# An antibody Fv against ribosomal protein L30e

The binder covered a helical face of 50S ribosomal protein L30e from Candidatus Woesearchaeota, together with nearby strands, loops and the N-terminus. This surface mixed exposed hydrophobic side chains with lysines and glutamates. All structures and binding effects described here were predicted by computation rather than measured.

Target sequence: MAKKKTIPFLQELKKLLETKKLVLGSERTIKLLKKNMLKKVILTINCDLKTLARIEKYAELSKVELQKTNYTNERLGTLCKKPFSISVIGVLE

Starting Fv: VH: EVQLQQSGAELVKPGASVKLSCKASGYTFPFSYIHWVKQRPGQGLEWIGLINPNNGNTYYNEKFKTRATLTVDKSSSTAYMQLSSLTSEDSAVYYCARQRIGGVFEYMAVWGTGTTVTVSS VL: QIVLTQSPALMAASPGEKVTITCSVSSSVLQRSLHWYQQKSETSPKPWIYGTSLLASGVPIRFSGSGSGTSYSLTISSLEAEDAATYYCQQSNSYPYTFGGGTKLEIK

Predicted structure:
């Protein structure tokens, strides 16, 4: 499928931020993914390869959607209004 | 284990069509794209296209788009490739291969056994 | 679309030697989108290295992969007889997916 433009993702992220169902960071996201508590995981374009492999493994087992973005971890941190980079975001059920 | 069993060798005449099958075992069929790849004797690999078995959506390499047709039969967990207007350039081994839908690493994780197609007059 | 050029096309090396094969890509691809397959005579290709550097299941740790952008490589730290095969790189960064021409590795 063709890659989506960043505008649709930005609108989605803004809505999700209002719900407070976001889990920020790879280790917390993986922990909750293992517990089958997430409906999807949002990934940056520059997420570490070993982290991506761990997430892919657990998302397949739990049948959790992986949403790839064209944003860097620095850009995603800024979009989430955080003073730190964010490589991975989990979305709670 | 997860396997992709392909149909037996085909001997066909120029101008004919052939329909190759790829049967998945295990419960991966609706959760994997099925790719088709060509390999002429002693040569490299060439990607033909893919099909999403859940909705039938396809994507073709432009080189094959007018002659190749990818389909699935979900009830039998079988993917098919029909190749028409065959020439000697189509003599090759044809592989099906699966890629997990929704994965980050989009590689062909499991390959079928291959079907040899020989086009001769 | 994206052309992958492997070098060398053919090589031979002795057991225990370090071997490096390369894959040049005509335009930059993401590391997660560059993969390697091993194919032995009369058999189907097998995934070998995915996402540039991640070993597929069952692949010996003497294999490694590296690279970024337009330049990638597969390295065997100490060649074993069973490593005789043809190795293909493949990109999944954009359609159509494309493969390198292959590197046939022979062991003496």
């Amino acid at each position: 499928m063709a890659k989506k433009k960043t505008i649709p993702f930005l609108q989605e992220l803004k809505k999700l931020l209002e719900t407070k169902k976001l889990v920020l960071g790879s280790e917390r996201t993986i922990k909750l993914l293992k517990k089958n508590m997430l409906k999807k995981v949002i990934l940056t374009i520059n997420c570490d390869l070993k982290t991506l492999a761990r997430i892919e493994k657990y998302a397949e087992l739990s049948k959790v959607e992986l949403q790839k973005t064209n944003y860097t971890n620095e850009r995603l941190g800024t979009l989430c209004k955080k003073p730190f980079s964010i490589s991975v975001i989990g979305v709670l059920e | 284990e997860v396997q992709l069993q392909q149909s037996g060798a085909e001997l066909v005449k120029p101008g004919a069509s052939v329909k190759l099958s790829c049967k998945a075992s295990g419960y991966t069929f609706p959760f994997s794209y099925i790719h088709w790849v060509k390999q002429r004797p002693g040569q490299g690999l060439e990607w033909i296209g893919l099909i999403n078995p859940n909705n039938g959506n396809t994507y073709y390499n432009e080189k094959f788009k007018t002659r190749a047709t990818l389909t699935v039969d979900k009830s039998s967990s079988t993917a098919y490739m029909q190749l028409s207007s065959l020439t000697s350039e189509d003599s090759a081994v044809y592989y099906c291969a699966r890629q997990r839908i929704g994965g980050v690493f989009e590689y062909m994780a499991v390959w079928g056994t291959g079907t040899t197609v020989t086009v001769s007059s | 679309q994206i052309v992958l050029t492997q070098s060398p096309a053919l090589m031979a090396a002795s057991p225990g030697e370090k071997v490096t094969i390369t894959c040049s890509v005509s335009s930059s691809v993401l590391q997660r989108s560059l993969h390697w397959y091993q194919q032995k005579s009369e058999t189907s290709p097998k995934p070998w290295i995915y996402g540039t550097s991640l070993l597929a299941s069952g692949v010996p740790i003497r294999f490694s992969g590296s690279g970024s952008g337009t330049s990638y490589s597969l390295t065997i730290s100490s060649l074993e007889a069973e490593d005789a095969a043809t190795y293909y790189c493949q990109q999944s960064n954009s359609y159509p997916y494309t493969f390198g021409g292959g590197t046939k590795l022979e062991i003496k």

Numbering is sequential along each chain and follows no antibody scheme. Binder residues carry the prefix VH or VL, and residues without a prefix belong to the target. Each mutant was compared with its parent, the best design up to that point.

At the start, VH V104 and VH F105 in CDR-H3 together covered L49, L52 and A53, and both made backbone hydrogen bonds to E56. Salt bridges joined VH R100 to E60 and VH E106 to K68, while the light chain lay over I45, L49 and K50.

## The surface around I45, L49 and L52

The first mutant, VH F31G with VL S53L, was predicted to stabilize the complex. The serine had only grazed L49, whereas the leucine rested against L49 and K50, and neighbouring VL L54 gained contact with A53. Leucine suits a surface formed by another leucine and the hydrocarbon stem of a lysine. VH position 31 had no lasting contact in either form, so the VL change was the likelier cause, although it was not tested alone. This mutant became the parent.

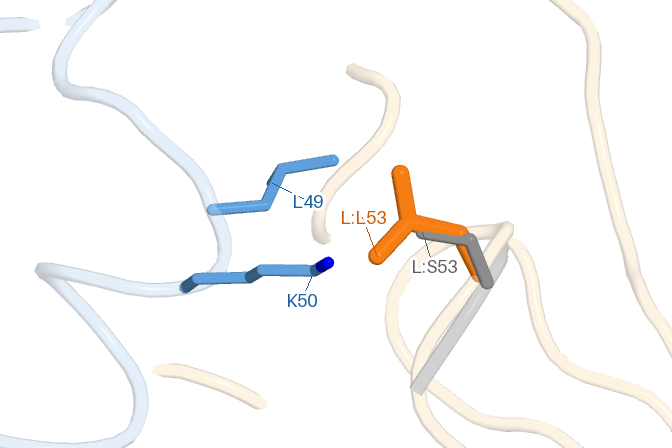
VL S53L is shown beside L49 and K50, with the old side chain gray, the new one orange and target residues blue. Only one of the repeated predictions is pictured each time, with dashes for its possible hydrogen bonds; the description keeps to bonds found in a majority of the models.

Pairing VH V104I with VL R32I was predicted to destabilize the complex strongly. VH I104 kept the backbone bond to E56 and extended its packing from L52 to L43, E56 and L66, while VL I32 lost the arginine's faint contacts with T44 and I45. Added contact need not mean a better fit: the extra carbon in VH may have crowded the site, or the VL arginine may have been missed. Neither change was kept.

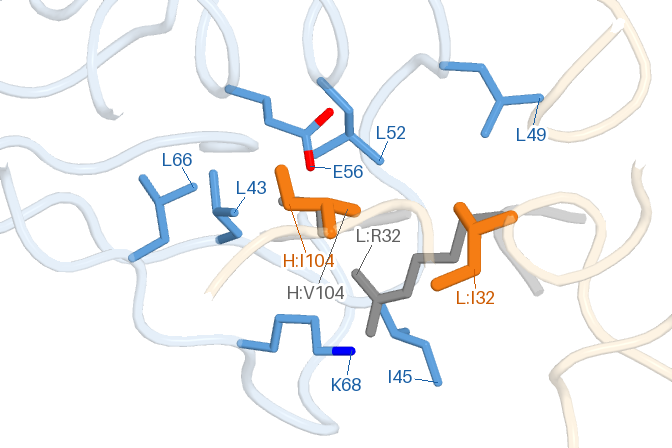
VH V104I and VL R32I are shown with L43, I45, L49, L52, E56, L66 and K68.

VL L30I with VL Y95F gave a predicted destabilization and was also dropped. The leucine had leaned on I45, but its isomer made no stable contact, perhaps because branching nearer the backbone altered its reach. Neither aromatic residue at VL position 95 engaged the target consistently here.

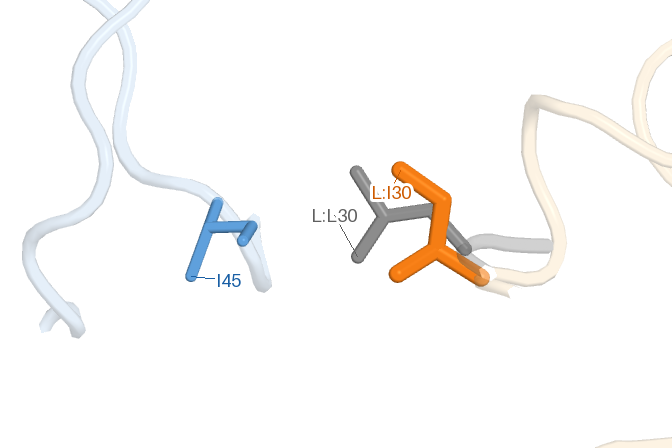
VL L30I is shown near I45.

VL R32Y with the reversion VL L53S left predicted stability about the same. Tyrosine settled against I45, L52 and K68, which arginine had only brushed, and VH V104 gained a backbone hydrogen bond to K68. Serine, however, gave up the packing on L49 and K50, and VL L54 lost A53. A gain in one loop may have cancelled a loss in the other. The parent was retained.

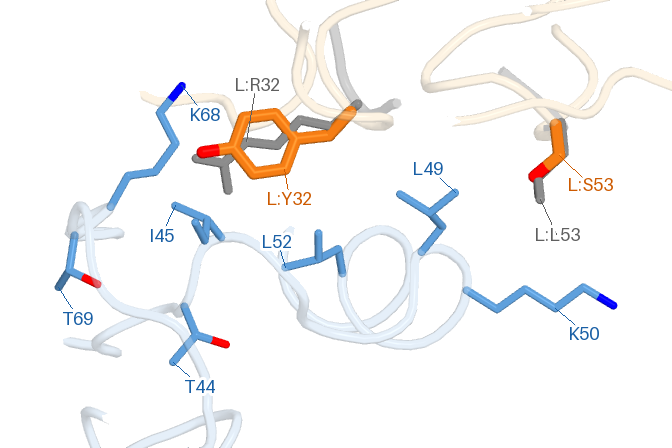
VL R32Y and VL L53S are shown with T44, I45, L49, K50, L52, K68 and T69.

## The segment around L66 and the N-terminus

Together, VH P30T, VH Y59Q and VH G102N were predicted to stabilize the complex. Where glycine had scarcely reached L66, asparagine hydrogen-bonded to the backbone of V64 and L66 and lay against E65 and L66. A side-chain amide can both donate and accept hydrogen bonds, which makes it a natural partner for exposed backbone. This probably mattered most, since VH T30 made no lasting contact and VH Q59 only skimmed M1 and A2. All three changes entered the new parent.

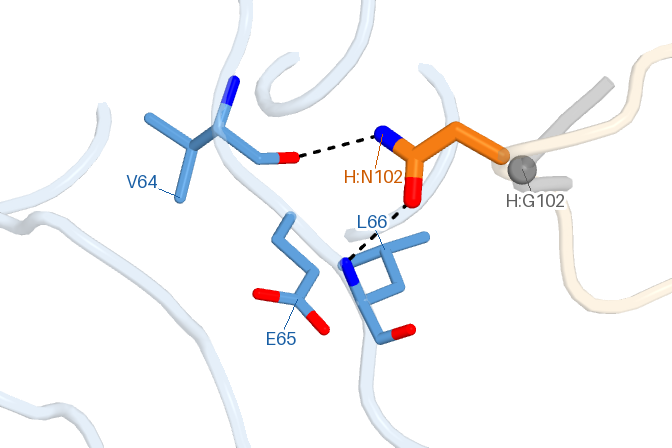
VH G102N is shown beside V64, E65 and L66.

For VH Q99E, VL V29I and VL N93Y, the prediction was essentially no change. Glutamate turned a marginal contact with K3 into a salt bridge, and VL R32 gained hydrogen bonds to the backbone of T44 and I45. Neither altered VL position held the target before or after. The contacts did not explain why the new bonds brought no benefit, and the parent stayed.

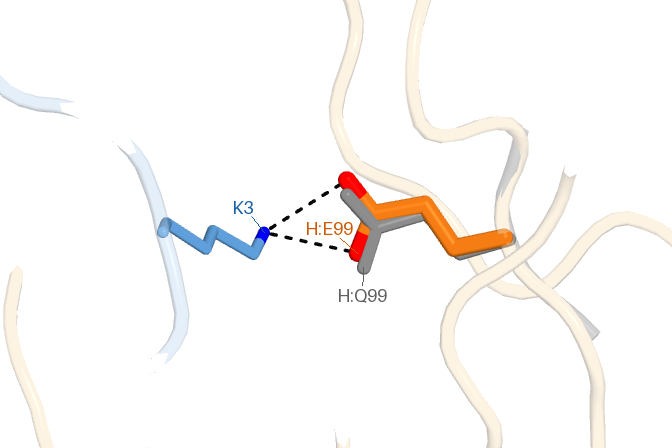
VH Q99E is shown with K3.

Combining VH A109Q with VL N93Y was likewise predicted to be neutral. Neither position had a persistent target contact in either form. Elsewhere, VH F105 picked up L49 and VL R32 again bonded to the T44 and I45 backbone, but the mutant was not carried forward.

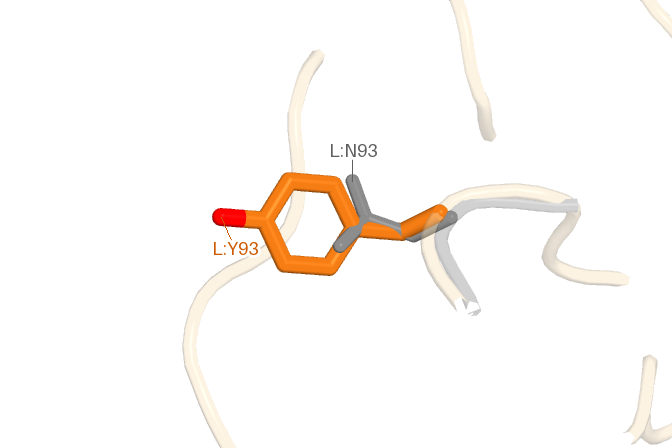
VL N93Y is shown with no target residue close enough to be drawn.

## The central helix and the loops around it

VH T58M with VH V104F was predicted to destabilize the complex severely and was discarded. Phenylalanine preserved the valine's contacts with L52 and E56 and reached K68, but VL L30 came off I45. Methionine lost the threonine's slight contact with A2. Both larger residues at VH position 104 had now appeared in much poorer mutants, which suggested limited room, although each came with a second change.

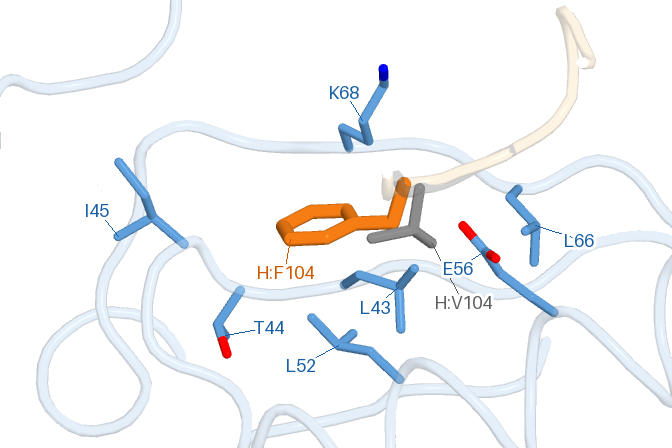
VH V104F is shown among L43, T44, I45, L52, E56, L66 and K68.

The mutant carrying VH Y33W and VL Q31D was predicted to destabilize the complex. Tryptophan failed to keep the tyrosine's packing against K3, and VH N102 lost E65, although VL R32 gained its bonds to the T44 and I45 backbone. Aspartate still touched L49, as glutamine had, but now placed a charge beside a hydrophobic side chain. Either change could have been costly, and both were left behind.

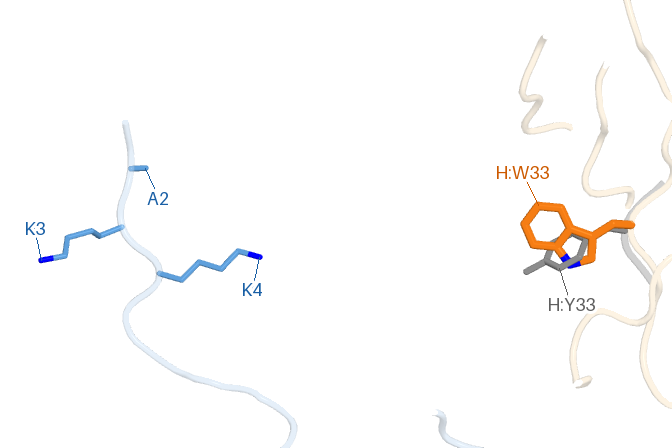
VH Y33W is shown near A2, K3 and K4.

A large predicted destabilization followed VH N57M with VH F105V. The mutant could not be placed reliably on the target, so its contacts were unknown. In the parent, which was kept, VH N57 bonded to the M1 backbone and touched A2, while VH F105 covered L52, A53 and E56. Valine probably could not span that stretch of helix, and methionine lacked the amide for the hydrogen bond.

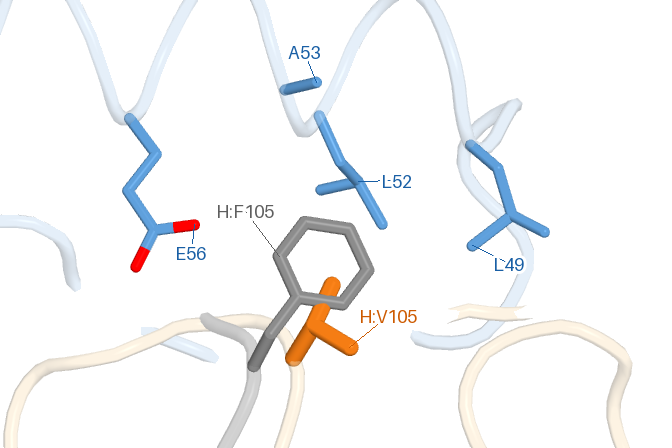
VH F105V is shown with L49, L52, A53 and E56.

## The polar and charged borders

VH Q99E, VH A109Q and VL N93Y together were predicted neither to stabilize nor to destabilize the complex appreciably. This time the glutamate formed no salt bridge with K3, and VH Q109 had no regular partner. The tyrosine just reached A2, and VL R32 bonded to the T44 and I45 backbone. The parent was unchanged.

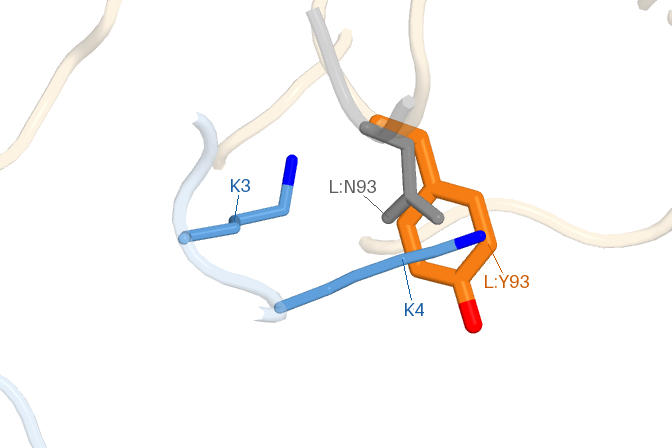
VL N93Y is shown near K3 and K4.

VH R100E with VH E106D was predicted to destabilize the complex greatly and was rejected. The parent's arginine had formed salt bridges with E56 and E60, whereas glutamate put a negative charge next to E60. The shorter aspartate kept the bridge to K68 but lost the one to K3, and the backbone bond from VH F105 to E56 also disappeared. Charge repulsion and reduced reach plausibly both contributed.

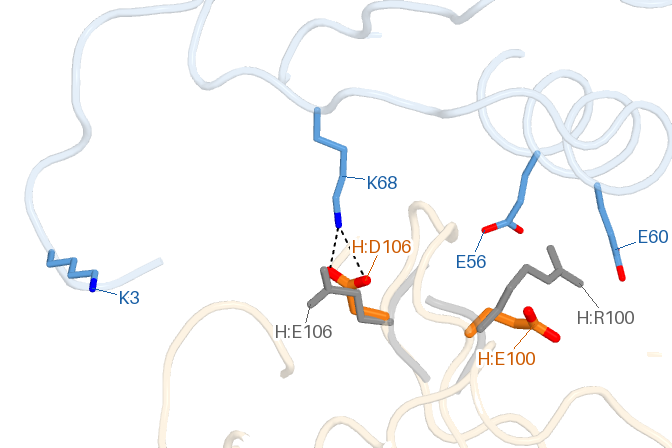
VH R100E and VH E106D are shown with K3, E56, E60 and K68.

With VH L50W, VH N102Q and VL Y50F, predicted stability fell sharply. Glutamine offered the same amide as asparagine on a longer arm, yet it lost the bonds to the V64 and L66 backbone and merely brushed E56 and L66. The other changes removed faint contacts, from VH L50 to A2 and from VL Y50 to A53. Exact placement of the amide therefore seemed important, although the bulky tryptophan could also have done harm. None was kept.

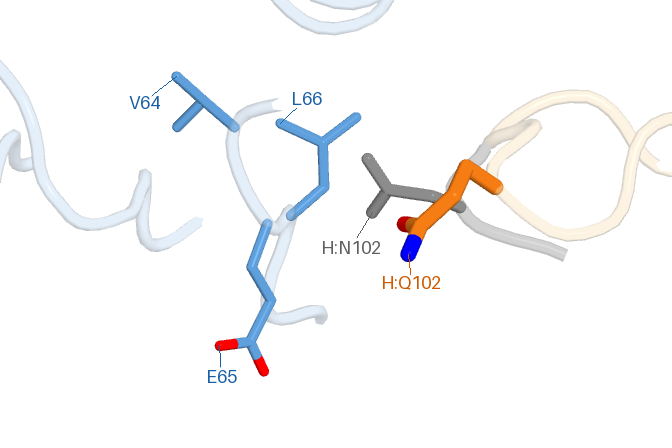
VH N102Q is shown beside V64, E65 and L66.

VH N102F, VL R32L and VL Y95E were also predicted to destabilize the complex strongly, leaving the parent in place. Phenylalanine lay against E60, K63 and V64, but its ring could not replace the asparagine's hydrogen bonds. Leucine lost the arginine's packing on I45, and glutamate lost a hydrogen bond that VL Y95 made to K3 in this parent. VH V104 gained L66, while VL L53 let go of K50 and VL L54 of A53. With losses so widespread, no single change could be blamed.

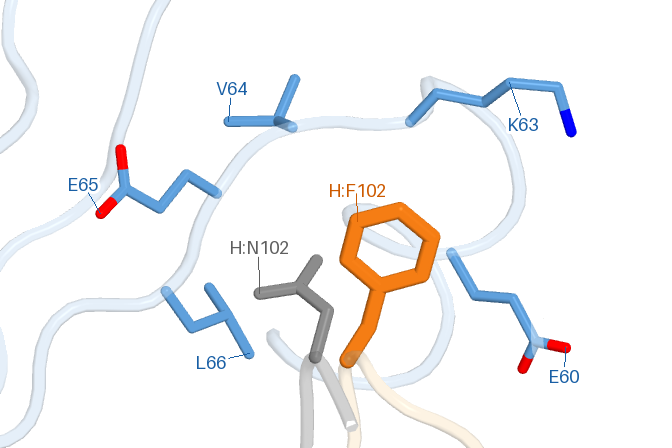
VH N102F is shown with E60, K63, V64, E65 and L66.

For VH N55F with VL L53K, the prediction was a far less stable complex, and the pair was dropped. Lysine still touched L49 but no longer K50, and VL L54 lost A53. Phenylalanine lost the asparagine's light contact with A2. Serine at VL position 53 had shed similar contacts in a neutral mutant, so repulsion from K50 may have added a penalty here, though the accompanying changes differed.

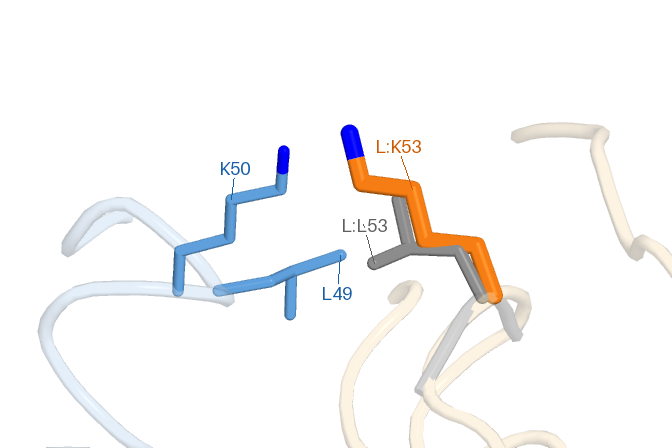
VL L53K is shown beside L49 and K50.

VH Q99E with VH A109Q was predicted to stabilize the complex, and both changes were kept. Glutamate formed a salt bridge with K3, which glutamine had barely met, while VH position 109 remained without a lasting contact. The same pair had been neutral alongside VL N93Y, so that tyrosine apparently cancelled the benefit. The salt bridge was a plausible source of the gain, but it had also appeared in a neutral mutant, and neither VH change was tested alone.

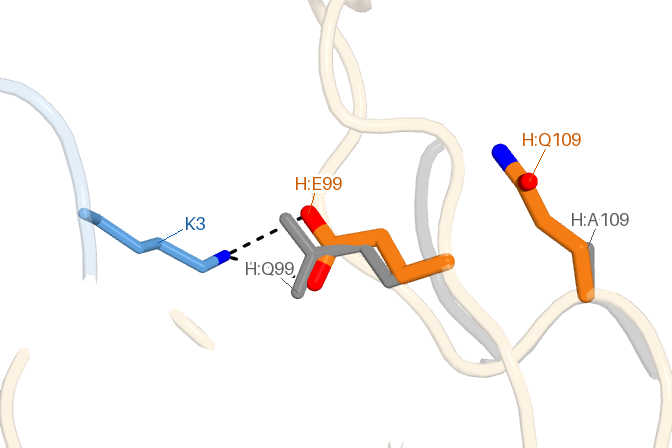
VH Q99E and VH A109Q are shown with K3.

## The interface as a whole

That mutant was the best design overall, with a confidently modelled interface and a complex predicted to be far more stable than the starting one. It carried VH P30T, VH F31G, VH Y59Q, VH Q99E, VH G102N, VH A109Q and VL S53L.

Final Fv: VH: EVQLQQSGAELVKPGASVKLSCKASGYTFTGSYIHWVKQRPGQGLEWIGLINPNNGNTQYNEKFKTRATLTVDKSSSTAYMQLSSLTSEDSAVYYCARERINGVFEYMQVWGTGTTVTVSS VL: QIVLTQSPALMAASPGEKVTITCSVSSSVLQRSLHWYQQKSETSPKPWIYGTLLLASGVPIRFSGSGSGTSYSLTISSLEAEDAATYYCQQSNSYPYTFGGGTKLEIK

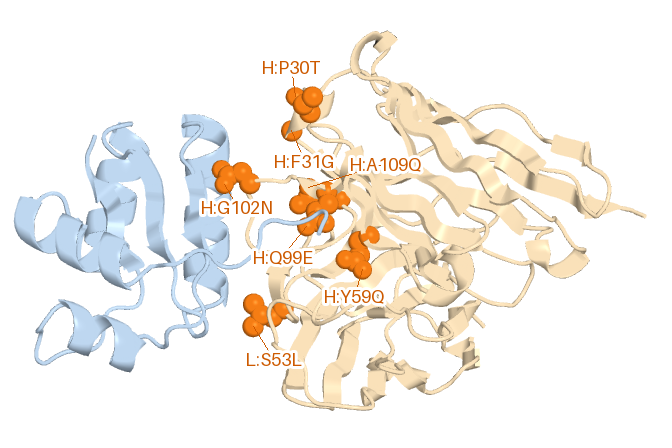
The whole final complex is shown with the target pale blue, the binder pale orange and the side chains that differ from the start as orange spheres.

Because changes came in groups, the preferences at single positions remained inferences. Over the helix, the predictions favored closely fitted hydrophobic residues: a compact valine at VH 104 against L52, an aromatic ring at VH 105 across L52 and A53, and backbone bonds from both to E56. Leucines at VL 30, VL 53 and VL 54 extended that cover to I45, L49 and K50.

Around this center, they favored polar groups of matching charge and length. These were asparagine at VH 102 for the V64 and L66 backbone, arginine at VH 100 for E60, glutamate at VH 106 for K3 and K68, and glutamate at VH 99 and tyrosine at VH 33 beside K3. They disfavored designs that enlarged VH 104, shrank VH 105 or VH 106, replaced the asparagine at VH 102, or set a like charge next to E60 or K50.